The target was the ribonuclease P protein component from Candidatus Curtissbacteria.

Target sequence: MLPSKSRLKTSFFRSESKKYKKRVWGKNIVLSFEKGSGQLKAGVVVSKKIAALATRRNRIKRMIYESLRGYQDKLNGDLVIIVKEDLADLKKAEVEKILQPLLKKLI

Starting nanobody (both chains numbered sequentially): DVQLQASGGGSVQAGGSLRLSCVASQNVSSMSSIGWYRQVPGSQRERVALIVSDFKAYAGSVEGRFTISRDNAKNSIYLQMNNLKPEDSAVYYCRARKGQDYWGQGTQVTVSS

Structure prediction before any mutation:
């Protein structure tokens, strides 16, 4: 699981960045990546429209943060992972199969 | 309010095939997930196959033998079950999620050795 200190703080999501960002478009997930000099900082966005129950949103976030293990040394910058579908009924390994091809496009 | 009608169950010898169908009262493309679960008496329902957007997930015990598919024009999903084993005997339920879970009435699959 990606350590909490490598996760983007809530204040990042409230301050809208006007910087140029690279986007990777998947059917279930969109990645927004801003290359930087520091270690990977990542955040996961799951809106109430995607999953109304907090338990489902938290499960989705947890599976995604676990899927980022090993990318701390491969990506430098700020990564926002925007979830477009309720993934809570999937297993972690299945979420990894969705996410890993998208992440590879950022390396 | 999503209504789901499952059909296509029956009896078959081990090694045989069946195709299950589930017709939804709303567009299957509007569901966050749709798929098949099964239940043997005395056990909890288990996930068999699920479609989330375009991603297909299968239980390990059925992978390679079962194929889930979707026909948006007919508001239907299907489960093609090949090389059936006695362990596959269960009531099969279709399930759709659109804000909440909706379940079909189930269809019995019986595989004799």
């Amino acid at each position: 699981m990606l350590p909490s200190k490598s996760r983007l703080k809530t204040s990042f999501f409230r301050s809208e960045s006007k910087k140029y960002k690279k986007r990777v478009w998947g059917k279930n997930i969109v990645l927004s990546f801003e290359k930087g000099s520091g270690q990977l900082k990542a955040g996961v966005v799951v809106s109430k429209k995607i999953a109304a129950l907090a338990t489902r949103r938290n499960r989705i976030k947890r599976m995604i943060y676990e899927s980022l293990r090993g990318y701390q040394d491969k990506l430098n910058g700020d990564l926002v992972i925007i979830v477009k579908e309720d993934l809570a009924d999937l297993k972690k390994a299945e979420v990894e199969k969705i996410l890993q091809p998208l992440l590879k496009k950022l390396i | 309010d999503v209504q789901l009608q499952a059909s296509g169950g029956g009896s078959v010898q081990a090694g045989g095939s069946l195709r299950l169908s589930c017709v939804a009262s709303q567009n299957v493309s509007s569901m966050s997930s749709i798929g098949w679960y099964r239940q043997v008496p005395g056990s909890q329902r288990e996930r068999v196959a699920l479609i989330v957007s375009d991603f297909k997930a299968y239980a390990g015990s059925v992978e390679g033998r079962f194929t889930i598919s979707r026909d948006n024009a007919k508001n239907s999903i299907y489960l093609q079950m090949n090389n059936l084993k006695p362990e596959d005997s269960a009531v099969y339920y279709c399930r759709a999620r659109k804000g909440q879970d909706y379940w079909g009435q189930g269809t019995q699959v019986t595989v004799s050795s």

All structures and binding outcomes here were predicted by modelling rather than measured.

## Candidate 1: Q100E

Modelling placed Q100E about level with the starting design, which remained the template for further mutations. Neither glutamine nor glutamate at this CDR3 position made steady contact with the target, so the added charge had no evident partner.

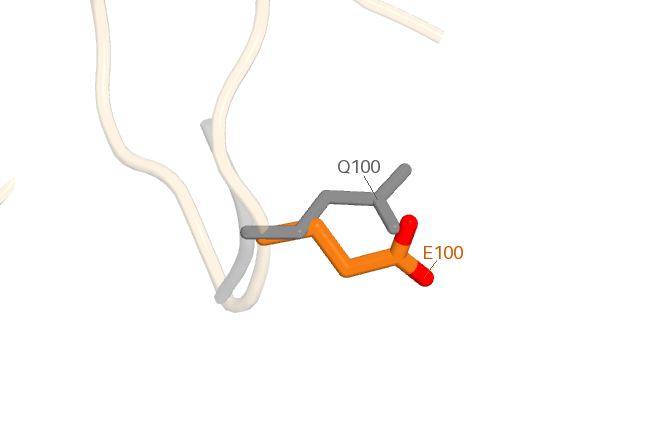
Q100E, with no target residue near enough to draw; close-ups show old side chains in gray, new ones in orange and target residues in blue. Throughout, dashed lines are the polar contacts of just the one model drawn; the description keeps to bonds found in a majority of the models.

## Candidate 2: S53Y

Relative to the template, S53Y in CDR2 gave a poorer predicted binder and was dropped. Tyrosine lay against the target's Glu85, as serine had, so the ring probably added bulk without offering that acid a better partner.

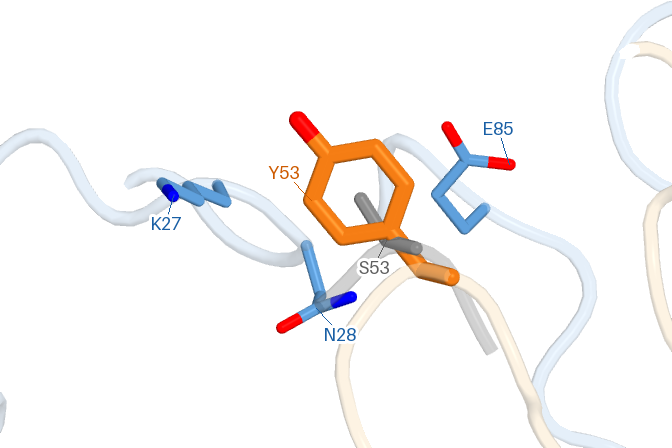
S53Y beside target Lys27, Asn28 and Glu85.

## Candidate 3: S32I, S33D, S53D, F55Y

Following S32I, S33D, S53D and F55Y, predicted binding was far weaker, with no reliable pose. The new aspartates replaced serines near the target's Asp89 and Glu85, which may have caused repulsion, but no single mutation could be blamed.

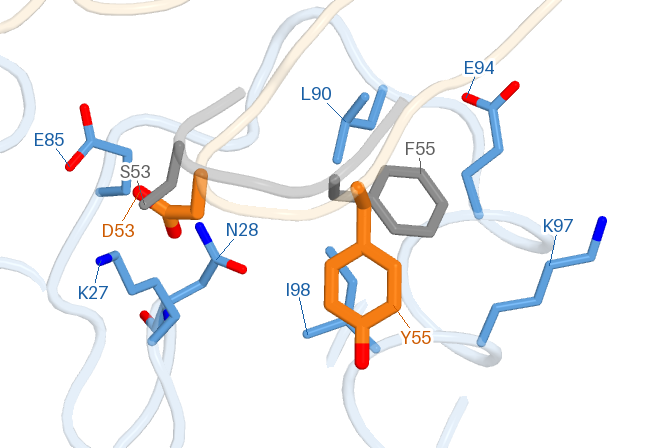
F55Y and S53D laid onto the template's pose, with target Asn28, Glu85, Leu90, Glu94 and neighbours.

## Candidate 4: A57L

Under A57L, expected affinity fell sharply, and the binder could not be placed with confidence. Ala57 in CDR2 had rested against the target's helical Glu94, in a space that was probably too tight for leucine.

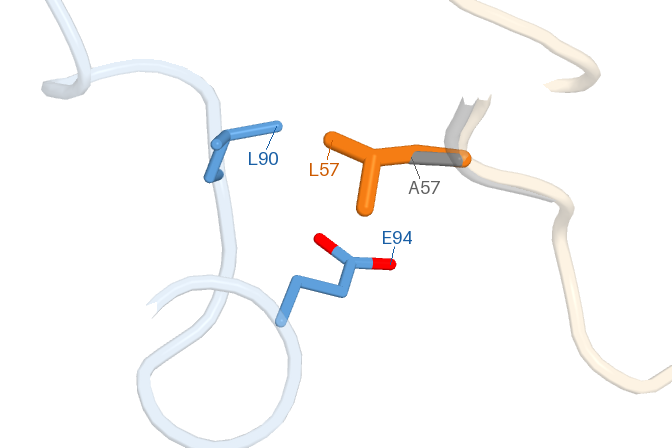
A57L superimposed on the template's pose, near target Leu90 and Glu94.

## Candidate 5: V28I

The prediction for V28I put it above the template, and it was carried forward. Neither side chain at this CDR1 position held a target contact, and the binder's Asp54 lost its salt bridge to the target's Lys27. The contacts therefore did not explain the gain.

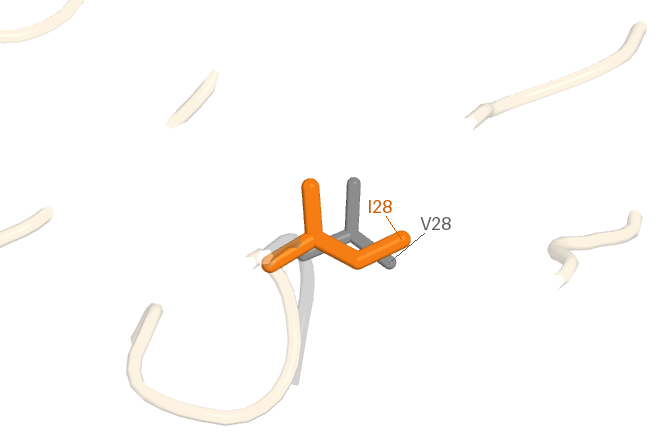
V28I, with no target residue within drawing range.

## Candidate 6: L50F

Compared with the new template, L50F made a far poorer predicted binder, lacking a dependable pose. Leu50 in CDR2 had packed against the target's Asp89, where a larger, rigid ring may not have fitted.

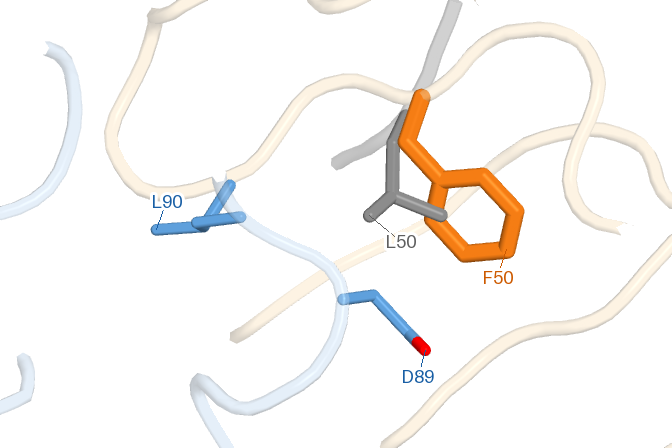
L50F with target Asp89 and Leu90.

## Candidate 7: R97Y

After R97Y in CDR3, the binder was predicted to bind about as strongly as before, and the template stood. Arginine had formed a salt bridge with the target's Asp86 but also pressed against its positively charged Arg56. Tyrosine gave up the bridge, kept the packing and hydrogen-bonded to that arginine. Relief from repulsion plausibly offset the lost attraction.

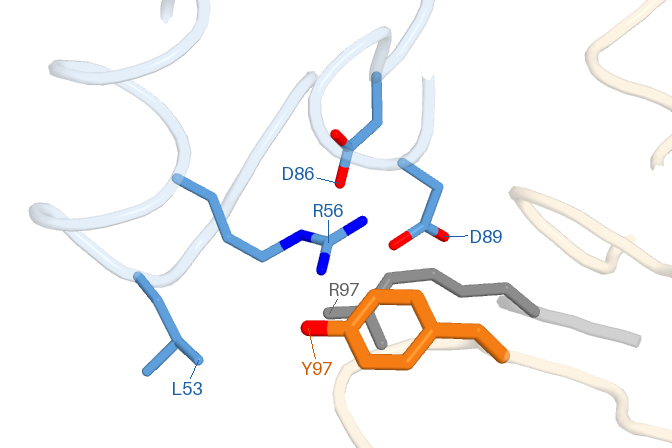
R97Y among target Leu53, Arg56, Asp86 and Asp89.

## Candidate 8: S53L, D54F, A57G, Y58W

With S53L, D54F, A57G and Y58W, all in CDR2, modelled affinity dropped steeply. Leu53 and Phe54 met the target's Asn28 and Lys27, respectively, but Gly57 and Trp58 only grazed its Glu94, and the binder's Phe55 lost contact with target Lys97. Hydrophobic groups may have suited the polar loop poorly, though the effects were not separable.

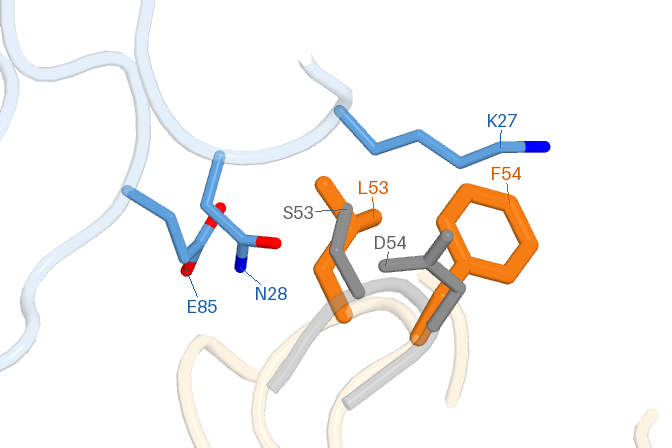
S53L and D54F near target Lys27, Asn28 and Glu85.

## Candidate 9: V52H, D54Y, R95Y, R97Y

Modelling ranked the combination of V52H, D54Y, R95Y and R97Y far below the template and found no convincing pose. It removed both CDR3 salt bridges, to the target's Asp89 and Asp86, and replaced the valine that had fitted against target Glu85 and Leu90. R97Y alone had been neutral, which suggested that the trouble involved the other mutations.

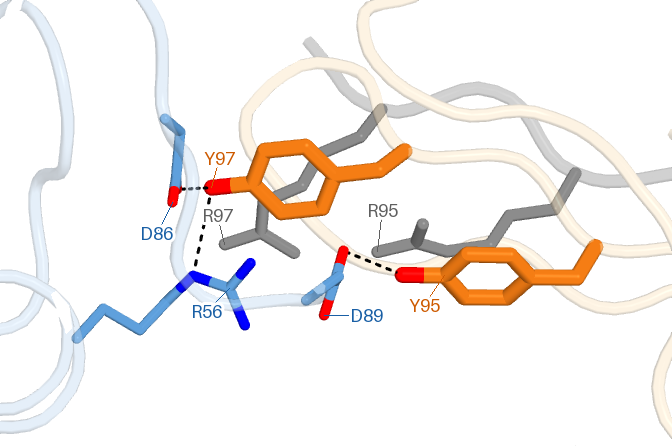
R97Y and R95Y with target Arg56, Asp86 and Asp89.

## Candidate 10: R95Y

Against the template, R95Y alone yielded a far poorer predicted binder. Tyrosine hydrogen-bonded to the target's Asp89 where arginine had formed a salt bridge, and the binder's framework Arg47 lost its hydrogen bond to the Asp89 backbone. The bridge apparently outweighed the cost of a positive charge near target Arg56. This mutation might also account for much of the previous candidate's decline.

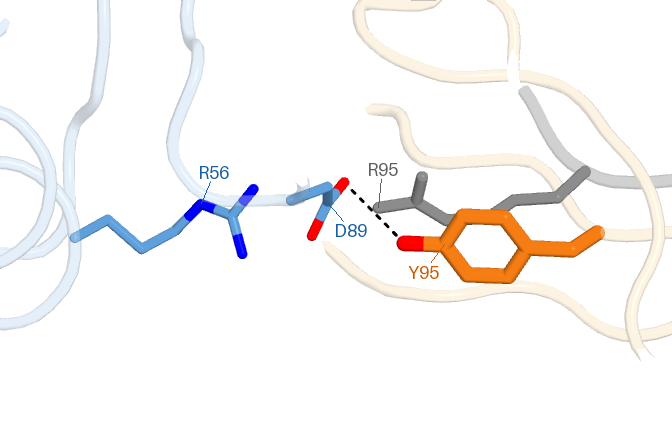
R95Y beside target Arg56 and Asp89.

## Candidate 11: A57G

Following A57G, binding was expected to be weaker. Without the methyl group, this position only brushed the target's Glu94. Together with A57L, this suggested a snug site that alanine filled well.

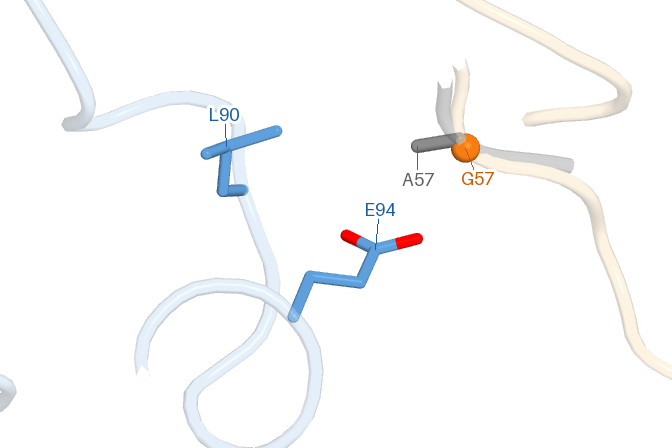
A57G near target Leu90 and Glu94.

## Candidate 12: S32T, S53K, F55T, Y58L

Under S32T, S53K, F55T and Y58L, predicted affinity went down substantially. Lys53 gained a salt bridge to the target's Glu85. However, Phe55 had covered target Leu90, Glu94, Lys97 and Ile98, whereas threonine kept only Ile98 and added a hydrogen bond to Asn28. The binder's Val52 also left target Leu90. Lost packing was a plausible cause, although no mutation was isolated.

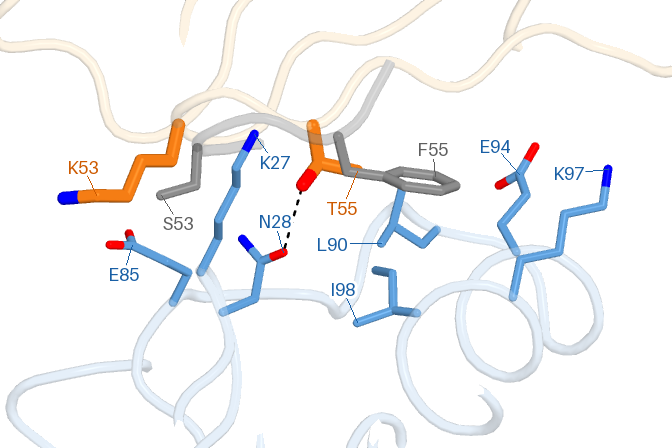
F55T and S53K with target Asn28, Glu85, Leu90, Ile98 and neighbours.

## Candidate 13: L50N

The calculation placed L50N far below the template. Asparagine traded leucine's packing for a hydrogen bond to the backbone of the target's Asp89. Meanwhile, the binder's Arg47 lost its own bond to that backbone, and Arg97 lost its bridge to target Asp86. The new polar contact seemed a poor exchange.

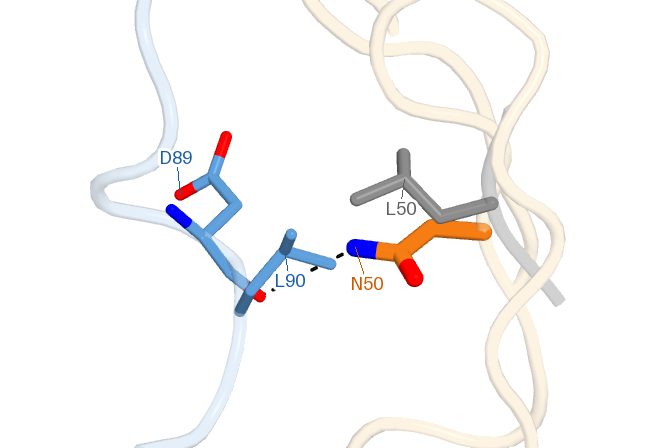
L50N next to target Asp89 and Leu90.

## Candidate 14: F55R

Relative to the template, F55R produced a far poorer predicted binder, and its placement was uncertain. Phenylalanine had lain across the target's Leu90, Glu94, Lys97 and Ile98. Arginine could in principle pair with the glutamate, but was probably a poor cover for the hydrophobic residues and an unwelcome neighbour for the lysine.

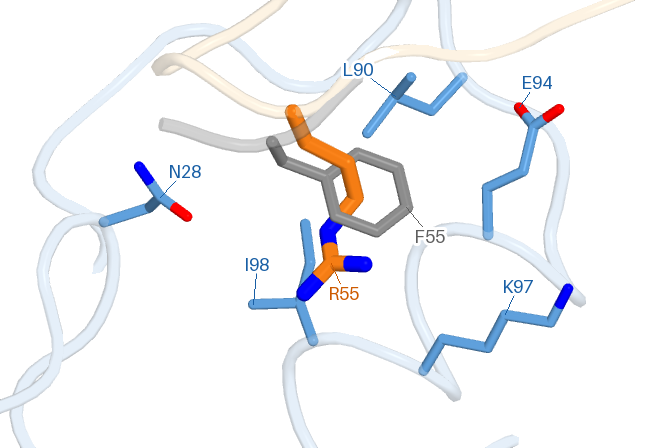
F55R facing target Asn28, Leu90, Glu94, Lys97 and Ile98.

## Candidate 15: S32D, F55L, R95G, R97V

After S32D, F55L, R95G and R97V, modelled binding was much weaker, and no trustworthy pose emerged. The set removed the Phe55 ring and both CDR3 salt bridges, and put an acid near the target's Glu85 and Asp86. Any of these could have contributed.

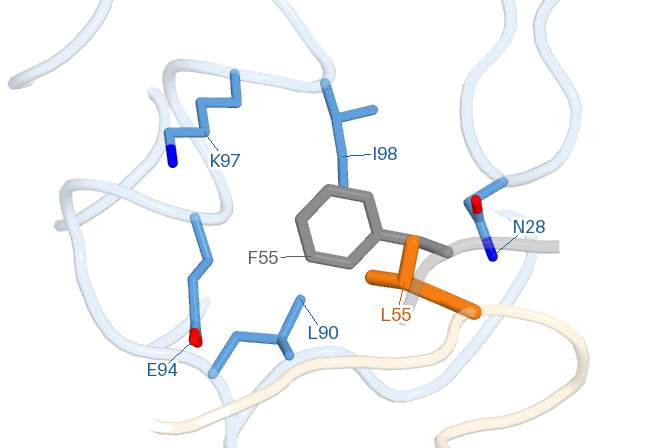
F55L amid target Asn28, Leu90, Glu94, Lys97 and Ile98.

## Candidate 16: L50T

With L50T, computed affinity fell a long way. The shorter threonine made no lasting contact with the target, losing leucine's packing on its Asp89. Since phenylalanine and asparagine had also fared badly, the site appeared to need leucine's size and shape as well as its nonpolar character.

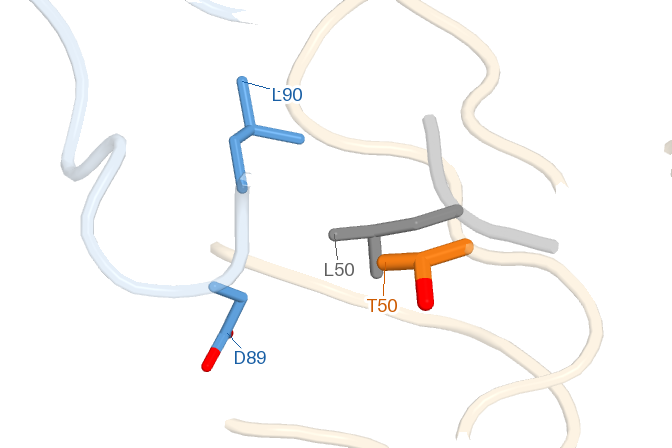
L50T alongside target Asp89 and Leu90.

## Candidate 17: I34V

Modelling put I34V above the template, and it was retained alongside V28I. Neither residue at this CDR1 position steadily touched the target, so contacts offered no explanation. An indirect effect through the nanobody's own packing was possible.

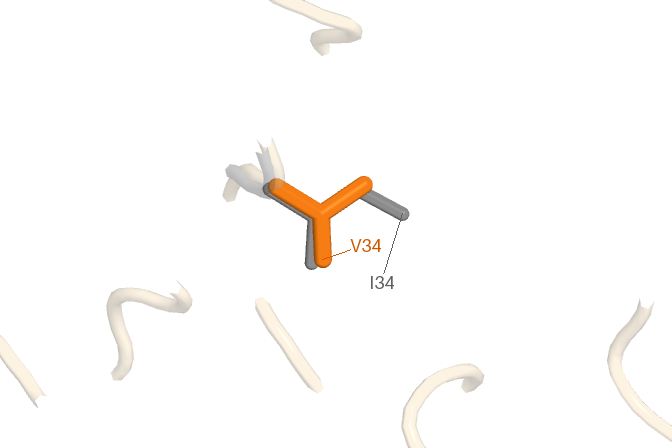
I34V, with no target residue close enough to show.

## Candidate 18: S29D, S53R, K56R, R97Y

Compared with that template, S29D, S53R, K56R and R97Y gave a better predicted binder, which became the new template. Ser53 had only skimmed the target's Lys27, Asn28 and Glu85. Arginine packed against all three, formed a salt bridge with Glu85 and hydrogen-bonded to the backbone of target Lys84. The binder's Ser32 also gained a hydrogen bond to Glu85, and Tyr97 again bonded to target Arg56.

The binder's own positions 29 and 56 made no steady target contact. Arg53 was a plausible contributor, given its reach and charge, but it was never tested alone.

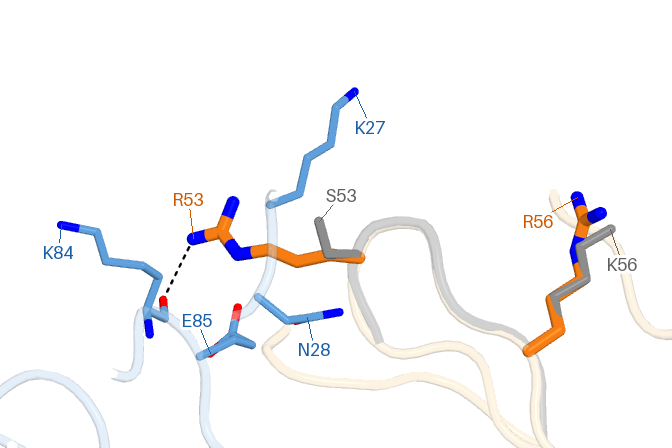
S53R and K56R with target Lys27, Asn28, Lys84 and Glu85.

## Candidate 19: R95V

Following R95V, the binder was predicted to bind more weakly, so Arg95 stayed. Valine lost the salt bridge to the target's Asp89 and made no steady contact, while the binder's Asp101 now sat close to that same acid. New contacts between Tyr97 and target Asp86 apparently did not compensate.

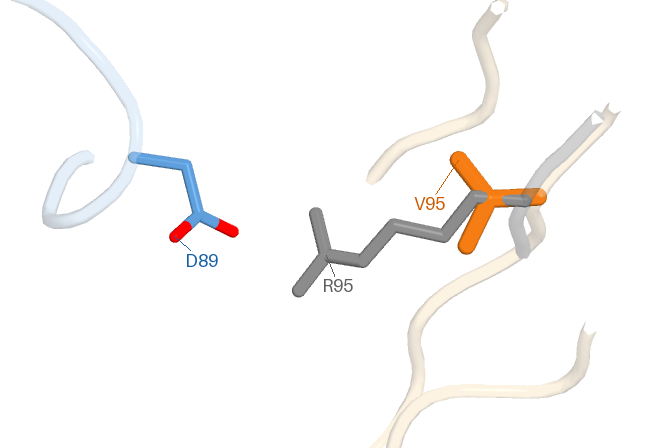
R95V near target Asp89.

## What the predictions favored

Candidate 18 was the best overall, carrying V28I, S29D, I34V, S53R, K56R and R97Y. It had a confidently modelled interface and was predicted to bind far better than the starting design.

Final sequence: DVQLQASGGGSVQAGGSLRLSCVASQNIDSMSSVGWYRQVPGSQRERVALIVRDFRAYAGSVEGRFTISRDNAKNSIYLQMNNLKPEDSAVYYCRAYKGQDYWGQGTQVTVSS

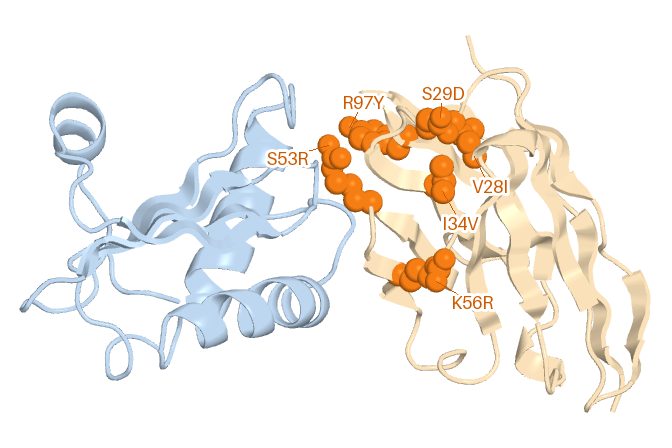
The final complex, with the target in pale blue, the binder in pale orange and mutated side chains as orange spheres.

The predictions favored closely fitted nonpolar side chains in CDR2: Leu50 against the target's Asp89, Ala57 against its Glu94, and Phe55 across its Leu90, Glu94, Lys97 and Ile98. Val52, never mutated alone, added packing on target Glu85 and Leu90.

Around these, the favored design met the target's acids with arginines: Arg95 with Asp89, the untested Arg47 with Glu94, and Arg53 with Glu85, although Arg53 arrived only in combination. Position 97, beside target Arg56, accepted arginine or tyrosine. Away from the contacts, Ile28 and Val34 in the binder helped for reasons that remained unclear.

The predictions argued against resizing positions 50 or 57, making position 50 polar, replacing the Phe55 ring with a charge, putting tyrosine at 53, or giving up the Arg95 salt bridge.